# Interface edits to a minibinder against a CIA30 family protein

The binder covers a surface of β-strands and neighboring loops on a CIA30 family protein from Bacteroidota. This surface offers backbone hydrogen-bonding groups, hydrophobic side chains and several arginines to the 81-residue minibinder. All structures are modeled, and every binding outcome is a prediction drawn from them, not a measurement.

Target sequence: MGDISLENNGGFSSVRYRFEKILINKSTKISVRIKGDGKKYQFRIKSNSGDYYSYISPFSTTGEWQEIEIPLKDMYPSFRGRKLDQPNFSNDAIEEITFLIGNKNKEKFQLLIDKIELK

Starting binder: MIVINDLPPGGFLDFFSDDDDPAVQAFVRDRDGKRLYRANAPVFRDPDDEYNAITAELTPDAELTEVDPADLSPDVLAALR

Each variant is compared with the parent sequence, the best design up to that point. Residues belong to the binder unless marked as the target's.

## Variant 1

A56M and L58F alter strand residues whose backbones pair with target R16, while T59V changes one that grazes target Y17. The variant is disfavored by the calculation. No reliable pose emerges, so crowding by the larger side chains is only a possibility.

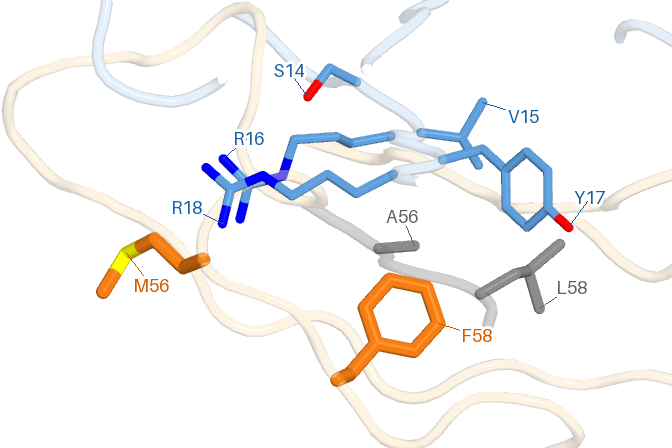
L58F and A56M overlaid on the parent pose near target S14 to R18, with old side chains gray, new ones orange and target residues blue. Only one of the repeated predictions is pictured each time, with dashes for its possible hydrogen bonds; the text goes by what most predictions agree on, which may be fewer bonds.

## Variant 2

I4Y enlarges a residue resting against target F19, I116 and L118, and E57R reverses a charge paired with target R16. The result is a poorer predicted binder with an uncertain pose. Charge repulsion or an ill-fitting tyrosine could be responsible.

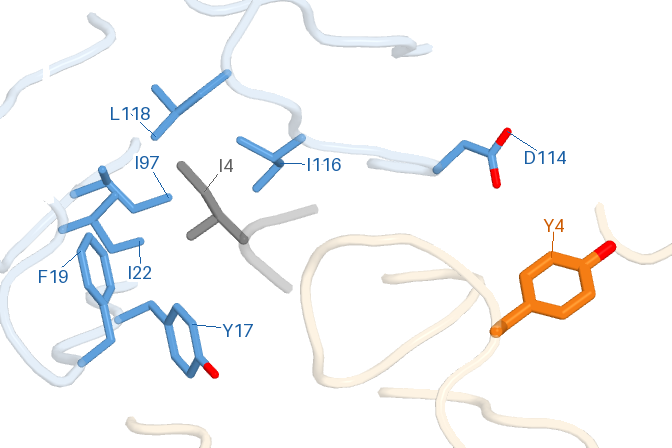
I4Y overlaid on the parent pose near target F19, I116 and L118.

## Variant 3

S17A removes a hydroxyl beside target F109, D21G alters a marginal contact, and E50A removes a salt bridge to target R44. Together they are predicted to be strongly deleterious. The binder cannot be placed confidently, leaving the cause unresolved.

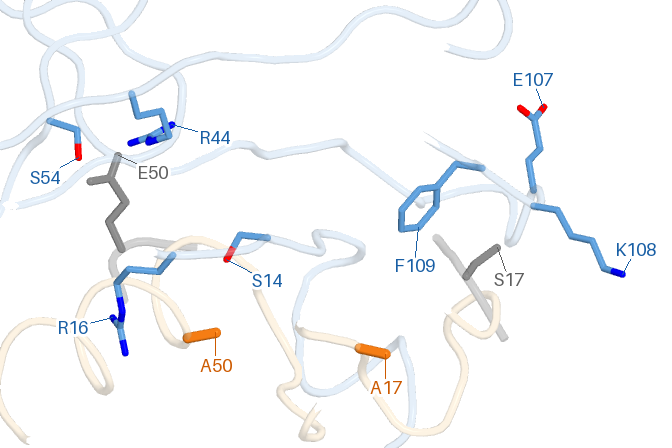
E50A and S17A overlaid on the parent pose near target R44 and F109.

## Variant 4

N5D and N52G change loop residues with little target contact, while I54P replaces one whose backbone pairs with target F12 and S14. The calculation disfavors the set and gives no dependable pose. Proline lacks an amide hydrogen and may interrupt the pairing.

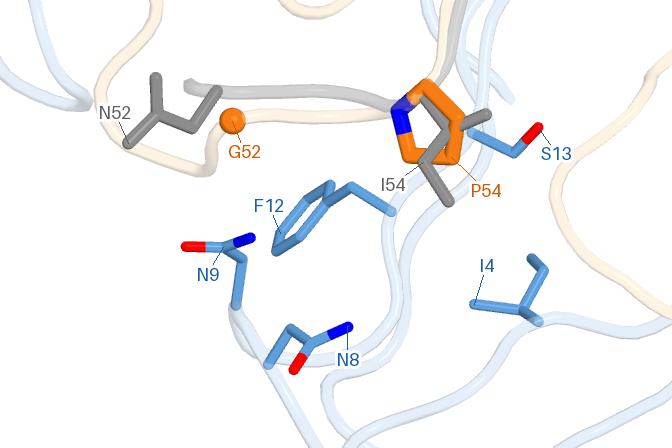
I54P and N52G near target N8, F12 and S13.

## Variant 5

D14V replaces an aspartate touching target Q110 and L112, and Y51G removes a ring lying against target F12, R44, R80, G81 and L100. This better predicted binder becomes the parent sequence. V14 retains contact with target L112, G51 only grazes target R80, and E50 now packs against target R44. Valine may suit the strand and its nonpolar neighbor, although neither edit is tested alone.

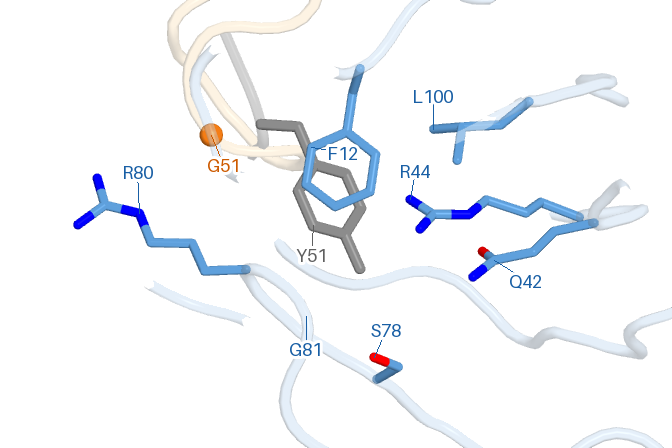
Y51G near target F12, R44, R80 and L100.

## Variant 6

S17P and A56P alter residues paired with the target backbone at F109 and at S14 and R16, respectively; D46P removes a salt bridge to target R16. The variant is strongly disfavored by the calculation. Its pose is unreliable, but prolines plausibly disrupt both pairing strands.

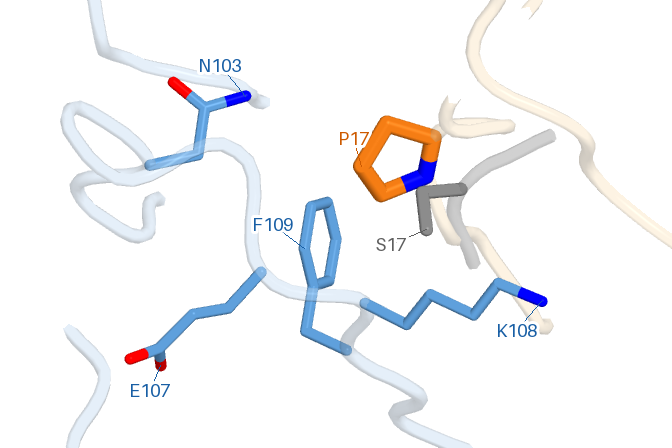
S17P near target K108 and F109.

## Variant 7

L13I changes the strand partner of target I113, and F44V shrinks a residue brushing target R16. The predicted effect is neutral. I13 keeps its backbone bond and packing, suggesting that either isomer fits, while V44 loses steady contact.

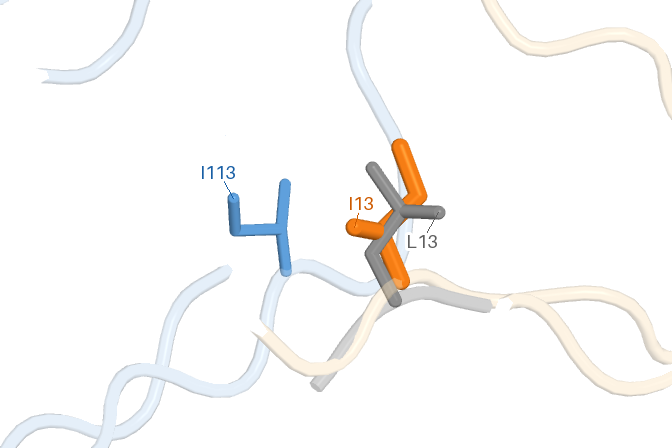
L13I beside target I113.

## Variant 8

F12A removes a ring contacting target L112 and D114, while D46H and E57Y replace acids paired with target R16 (E57 also with target R18). The combination is a much poorer predicted binder. A12 and H46 make little contact, and Y57 merely packs against the arginines. New salt bridges from D48 and E50 apparently fail to compensate.

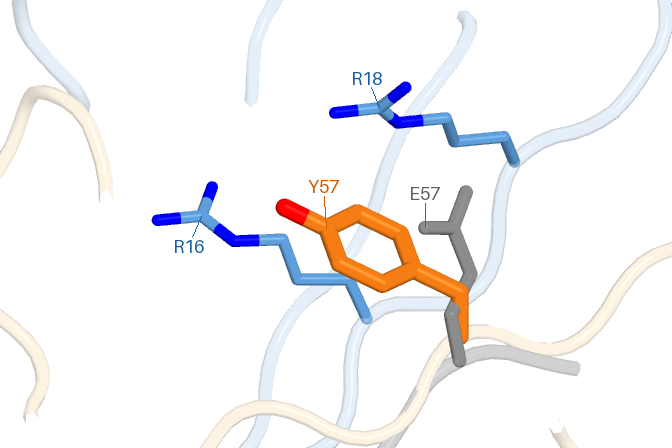
E57Y beside target R16 and R18.

## Variant 9

I2L changes a residue against target I22 and L118; D6R and L7V change two that skim target Y17. The calculation disfavors this variant. L2 keeps its contacts and R6 pairs with target D114, but V7 disengages and I4 loses a backbone hydrogen bond to target Y17, perhaps reflecting a less well seated terminus.

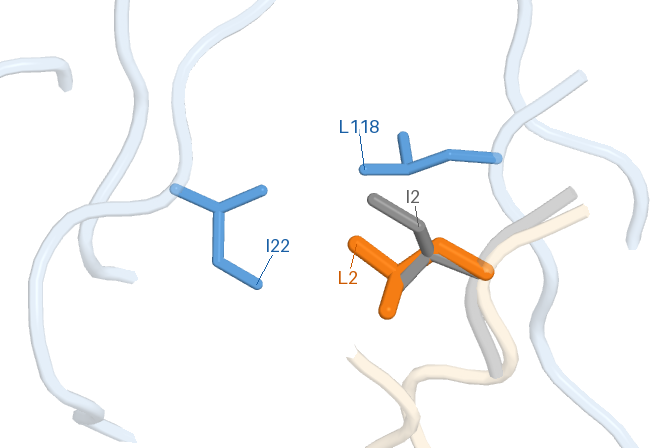
I2L beside target I22 and L118.

## Variant 10

F16Q replaces a ring against target Q110, D49L changes a loosely engaged loop residue, and E57D shortens the acid bridging target R16 and R18. The edits are predicted to be beneficial and are carried forward. Q16 hydrogen-bonds to target Q110, L49 reaches target L100 and bonds through its backbone to target R80, and D57 keeps both bridges. D48 also settles against target Y52 and F79, so the gain may be shared.

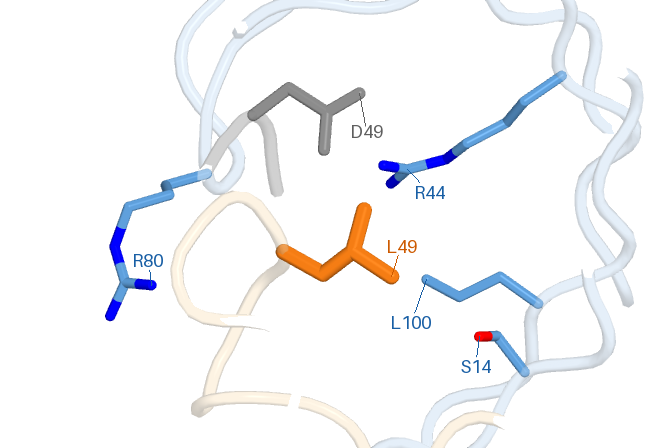
D49L near target R44, R80 and L100, with the parent overlaid on the new pose.

## Variant 11

M1R alters a contact with target E117, N5L replaces an amide bonded to the backbone of target D114 and I116, and L49K puts charge beside target L100. A poorer predicted binder results. R1 pairs with target E117 but approaches target K115, L5 bonds through its own backbone to target I116, and K49 withdraws. Repulsion and lost nonpolar packing may contribute.

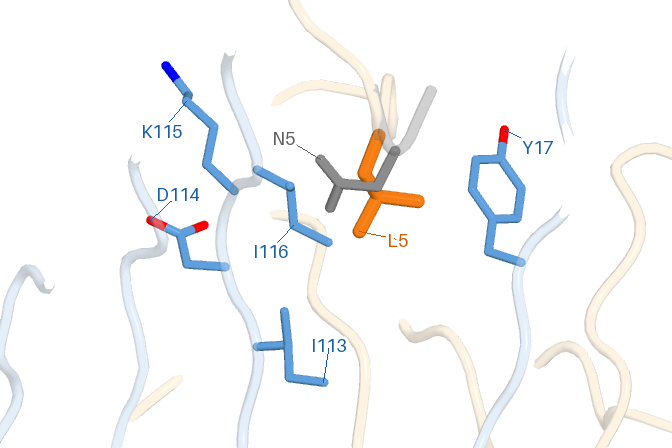
N5L near target Y17, D114 and I116.

## Variant 12

F12L changes the residue against target L112 and D114, and L58I the one against target Y17. Predicted binding is essentially unchanged, and the parent sequence stays. L12 still meets target D114, while I58 preserves its backbone pairing and adds target V15, suggesting tolerance for similar hydrophobic residues.

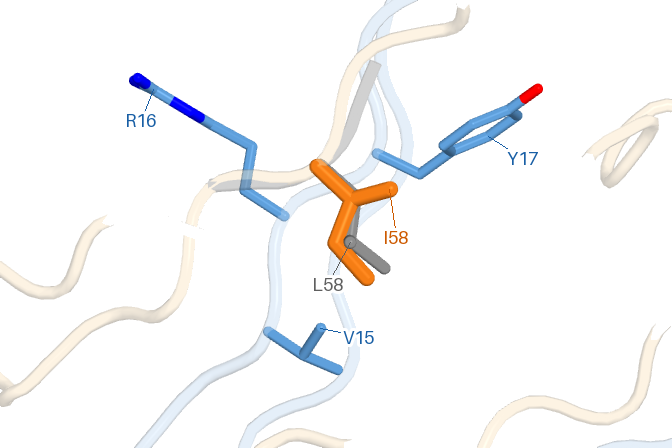
L58I beside target V15, R16 and Y17.

## Variant 13

D48K and E50R reverse charges in the loop touching target Y52, F79, R44 and R80, while I54E puts an acid in the strand paired with target F12 and S14. The calculation strongly disfavors them. E54 keeps its backbone bonds, but K48 and R50 lose their former partners, plausibly because the target's arginines repel them.

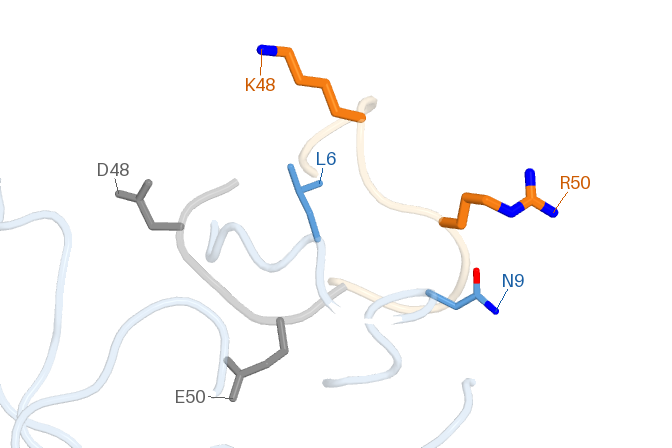
E50R and D48K with target L6 and N9, the parent overlaid on the new pose.

## Variant 14

N5S shortens the residue bonded to target D114 and I116, and T55L removes a hydroxyl bonded to target S14. This pair is predicted to be strongly deleterious. Both new residues make only glancing contact, and D48 leaves target Y52 and F79. Lost side-chain hydrogen bonds are a likely cause.

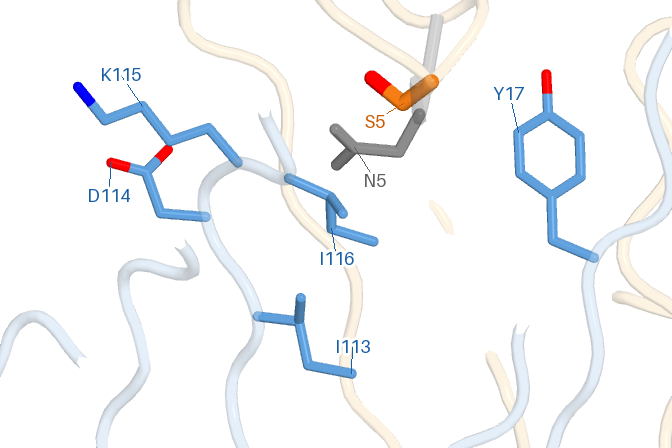
N5S near target Y17, D114 and I116.

## Variant 15

S17G removes the side chain bonded to target F109, E50P removes the bridge to target R44, and N52D charges a partner of target R80. The calculation is indifferent, so the edits are not kept. G17 retains backbone pairing, P50 lies against target F12, R80, G81 and L100, and D52 forms a salt bridge with target R80. Gains may offset losses.

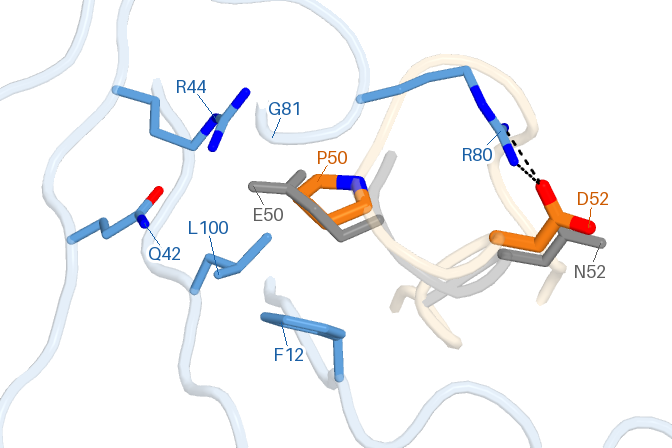
E50P and N52D near target F12, R44 and R80.

## Variant 16

F12Y adds a hydroxyl near target L112 and D114, F44N removes a ring against target R16, and E50R reverses the charge facing target R44. The variant is a poorer predicted binder. Y12 keeps only target D114, N44 hardly engages, and R50 has no stable partner, again consistent with repulsion.

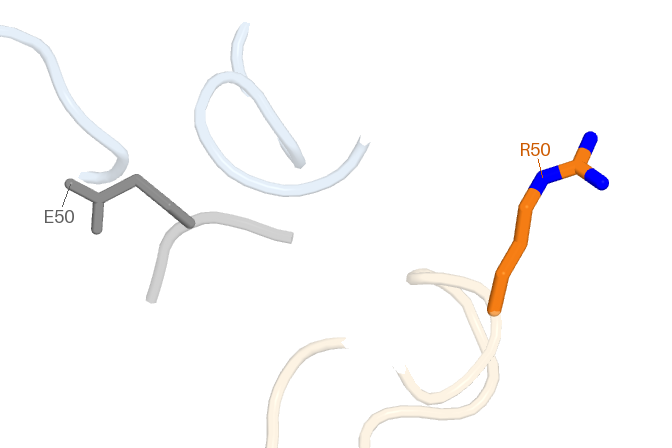
E50R with the parent overlaid on the new pose and no target residue within drawing range.

## Variant 17

F12H, V24L and E50K change residues contacting target D114, V15 and R44, respectively. Their predicted effect is deleterious. H12 hydrogen-bonds to target D114 and L24 shifts to target F109, but K50 retains only packing with target R80. A cation probably suits this basic patch poorly.

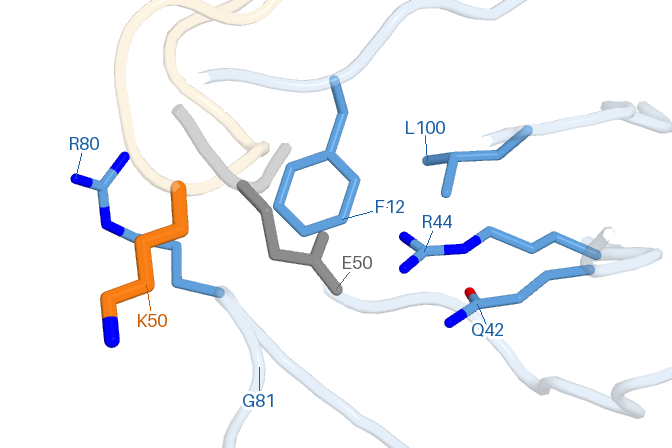
E50K near target F12, R44 and R80.

## Variant 18

V3T changes a residue grazing target I116 and E117, D6L replaces an acid whose backbone bonds to target Y17, and N52D charges the neighbor of target R80. The variant is favored by the calculation and becomes the parent sequence. L6 nestles against target F19, I97, I116 and L118, and the terminus shifts register, with I4 replacing I2 opposite target L118. T3 contacts target E117 and K119, and D52 bridges to target R80. Hydrophobic burial and charge pairing may both help.

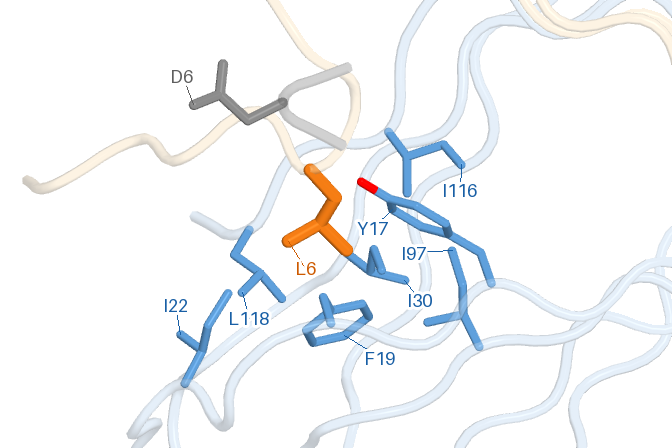
D6L near target F19, I97, I116 and L118, with the parent overlaid on the new pose.

## Variant 19

G51A adds a methyl near target F12 and R80, I54M replaces a strand residue touching target N9, and D57Q neutralizes the partner of target R16. The calculation disfavors the combination. A51 remains peripheral, M54 keeps only its backbone bonds, and Q57 hydrogen-bonds to target R16 and R18. Losing this salt bridge or isoleucine's packing may matter, although D46 gains a bridge to target R16.

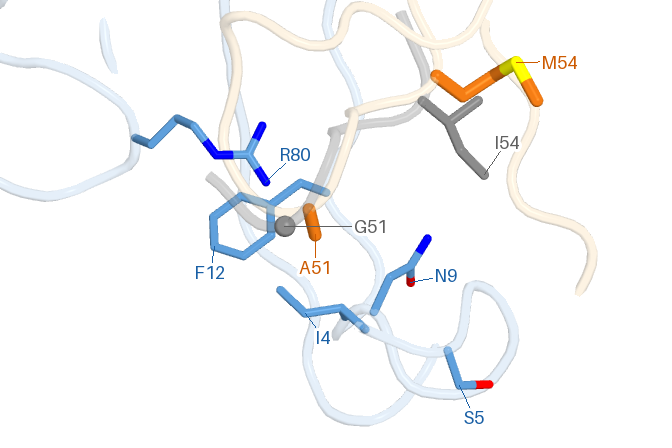
I54M and G51A near target N9, F12 and R80.

## Final design and target preferences

Variant 18 is the best design overall and a far better predicted binder than the start. It carries V3T, D6L, D14V, F16Q, D49L, Y51G, N52D and E57D.

Final binder: MITINLLPPGGFLVFQSDDDDPAVQAFVRDRDGKRLYRANAPVFRDPDLEGDAITADLTPDAELTEVDPADLSPDVLAALR

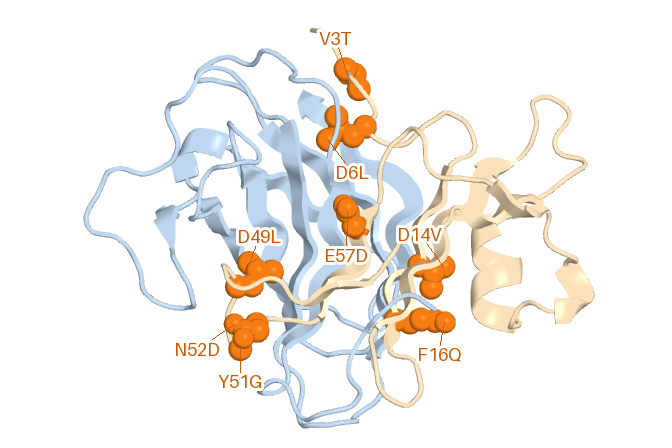
The final complex, with the target pale blue, the binder pale orange and side chains that differ from the start as orange spheres.

Because edits always come in groups, individual preferences are inferences. The predictions favor two pairing strands: binder residues 13 to 17 along target F109 to I113, and 54 to 58 along target F12 to R18. F15, never edited, packs broadly in the model. Favored designs also place an aliphatic residue, here L6, in the patch around target F19 and I116, and keep sizable hydrophobic residues at binder positions 12, 13, 54 and 58.

Among polar contacts, the predictions favor hydrogen-bonding side chains at N5 and T55, an acid at position 57 facing target R16, and an acidic loop at positions 48 to 52 facing target R44 and R80. The E50 salt bridge appears dispensable in one combination that includes D52. The predictions disfavor variants with proline in the pairing strands, lysine or arginine at positions 48 to 50, or no negative charge at position 57.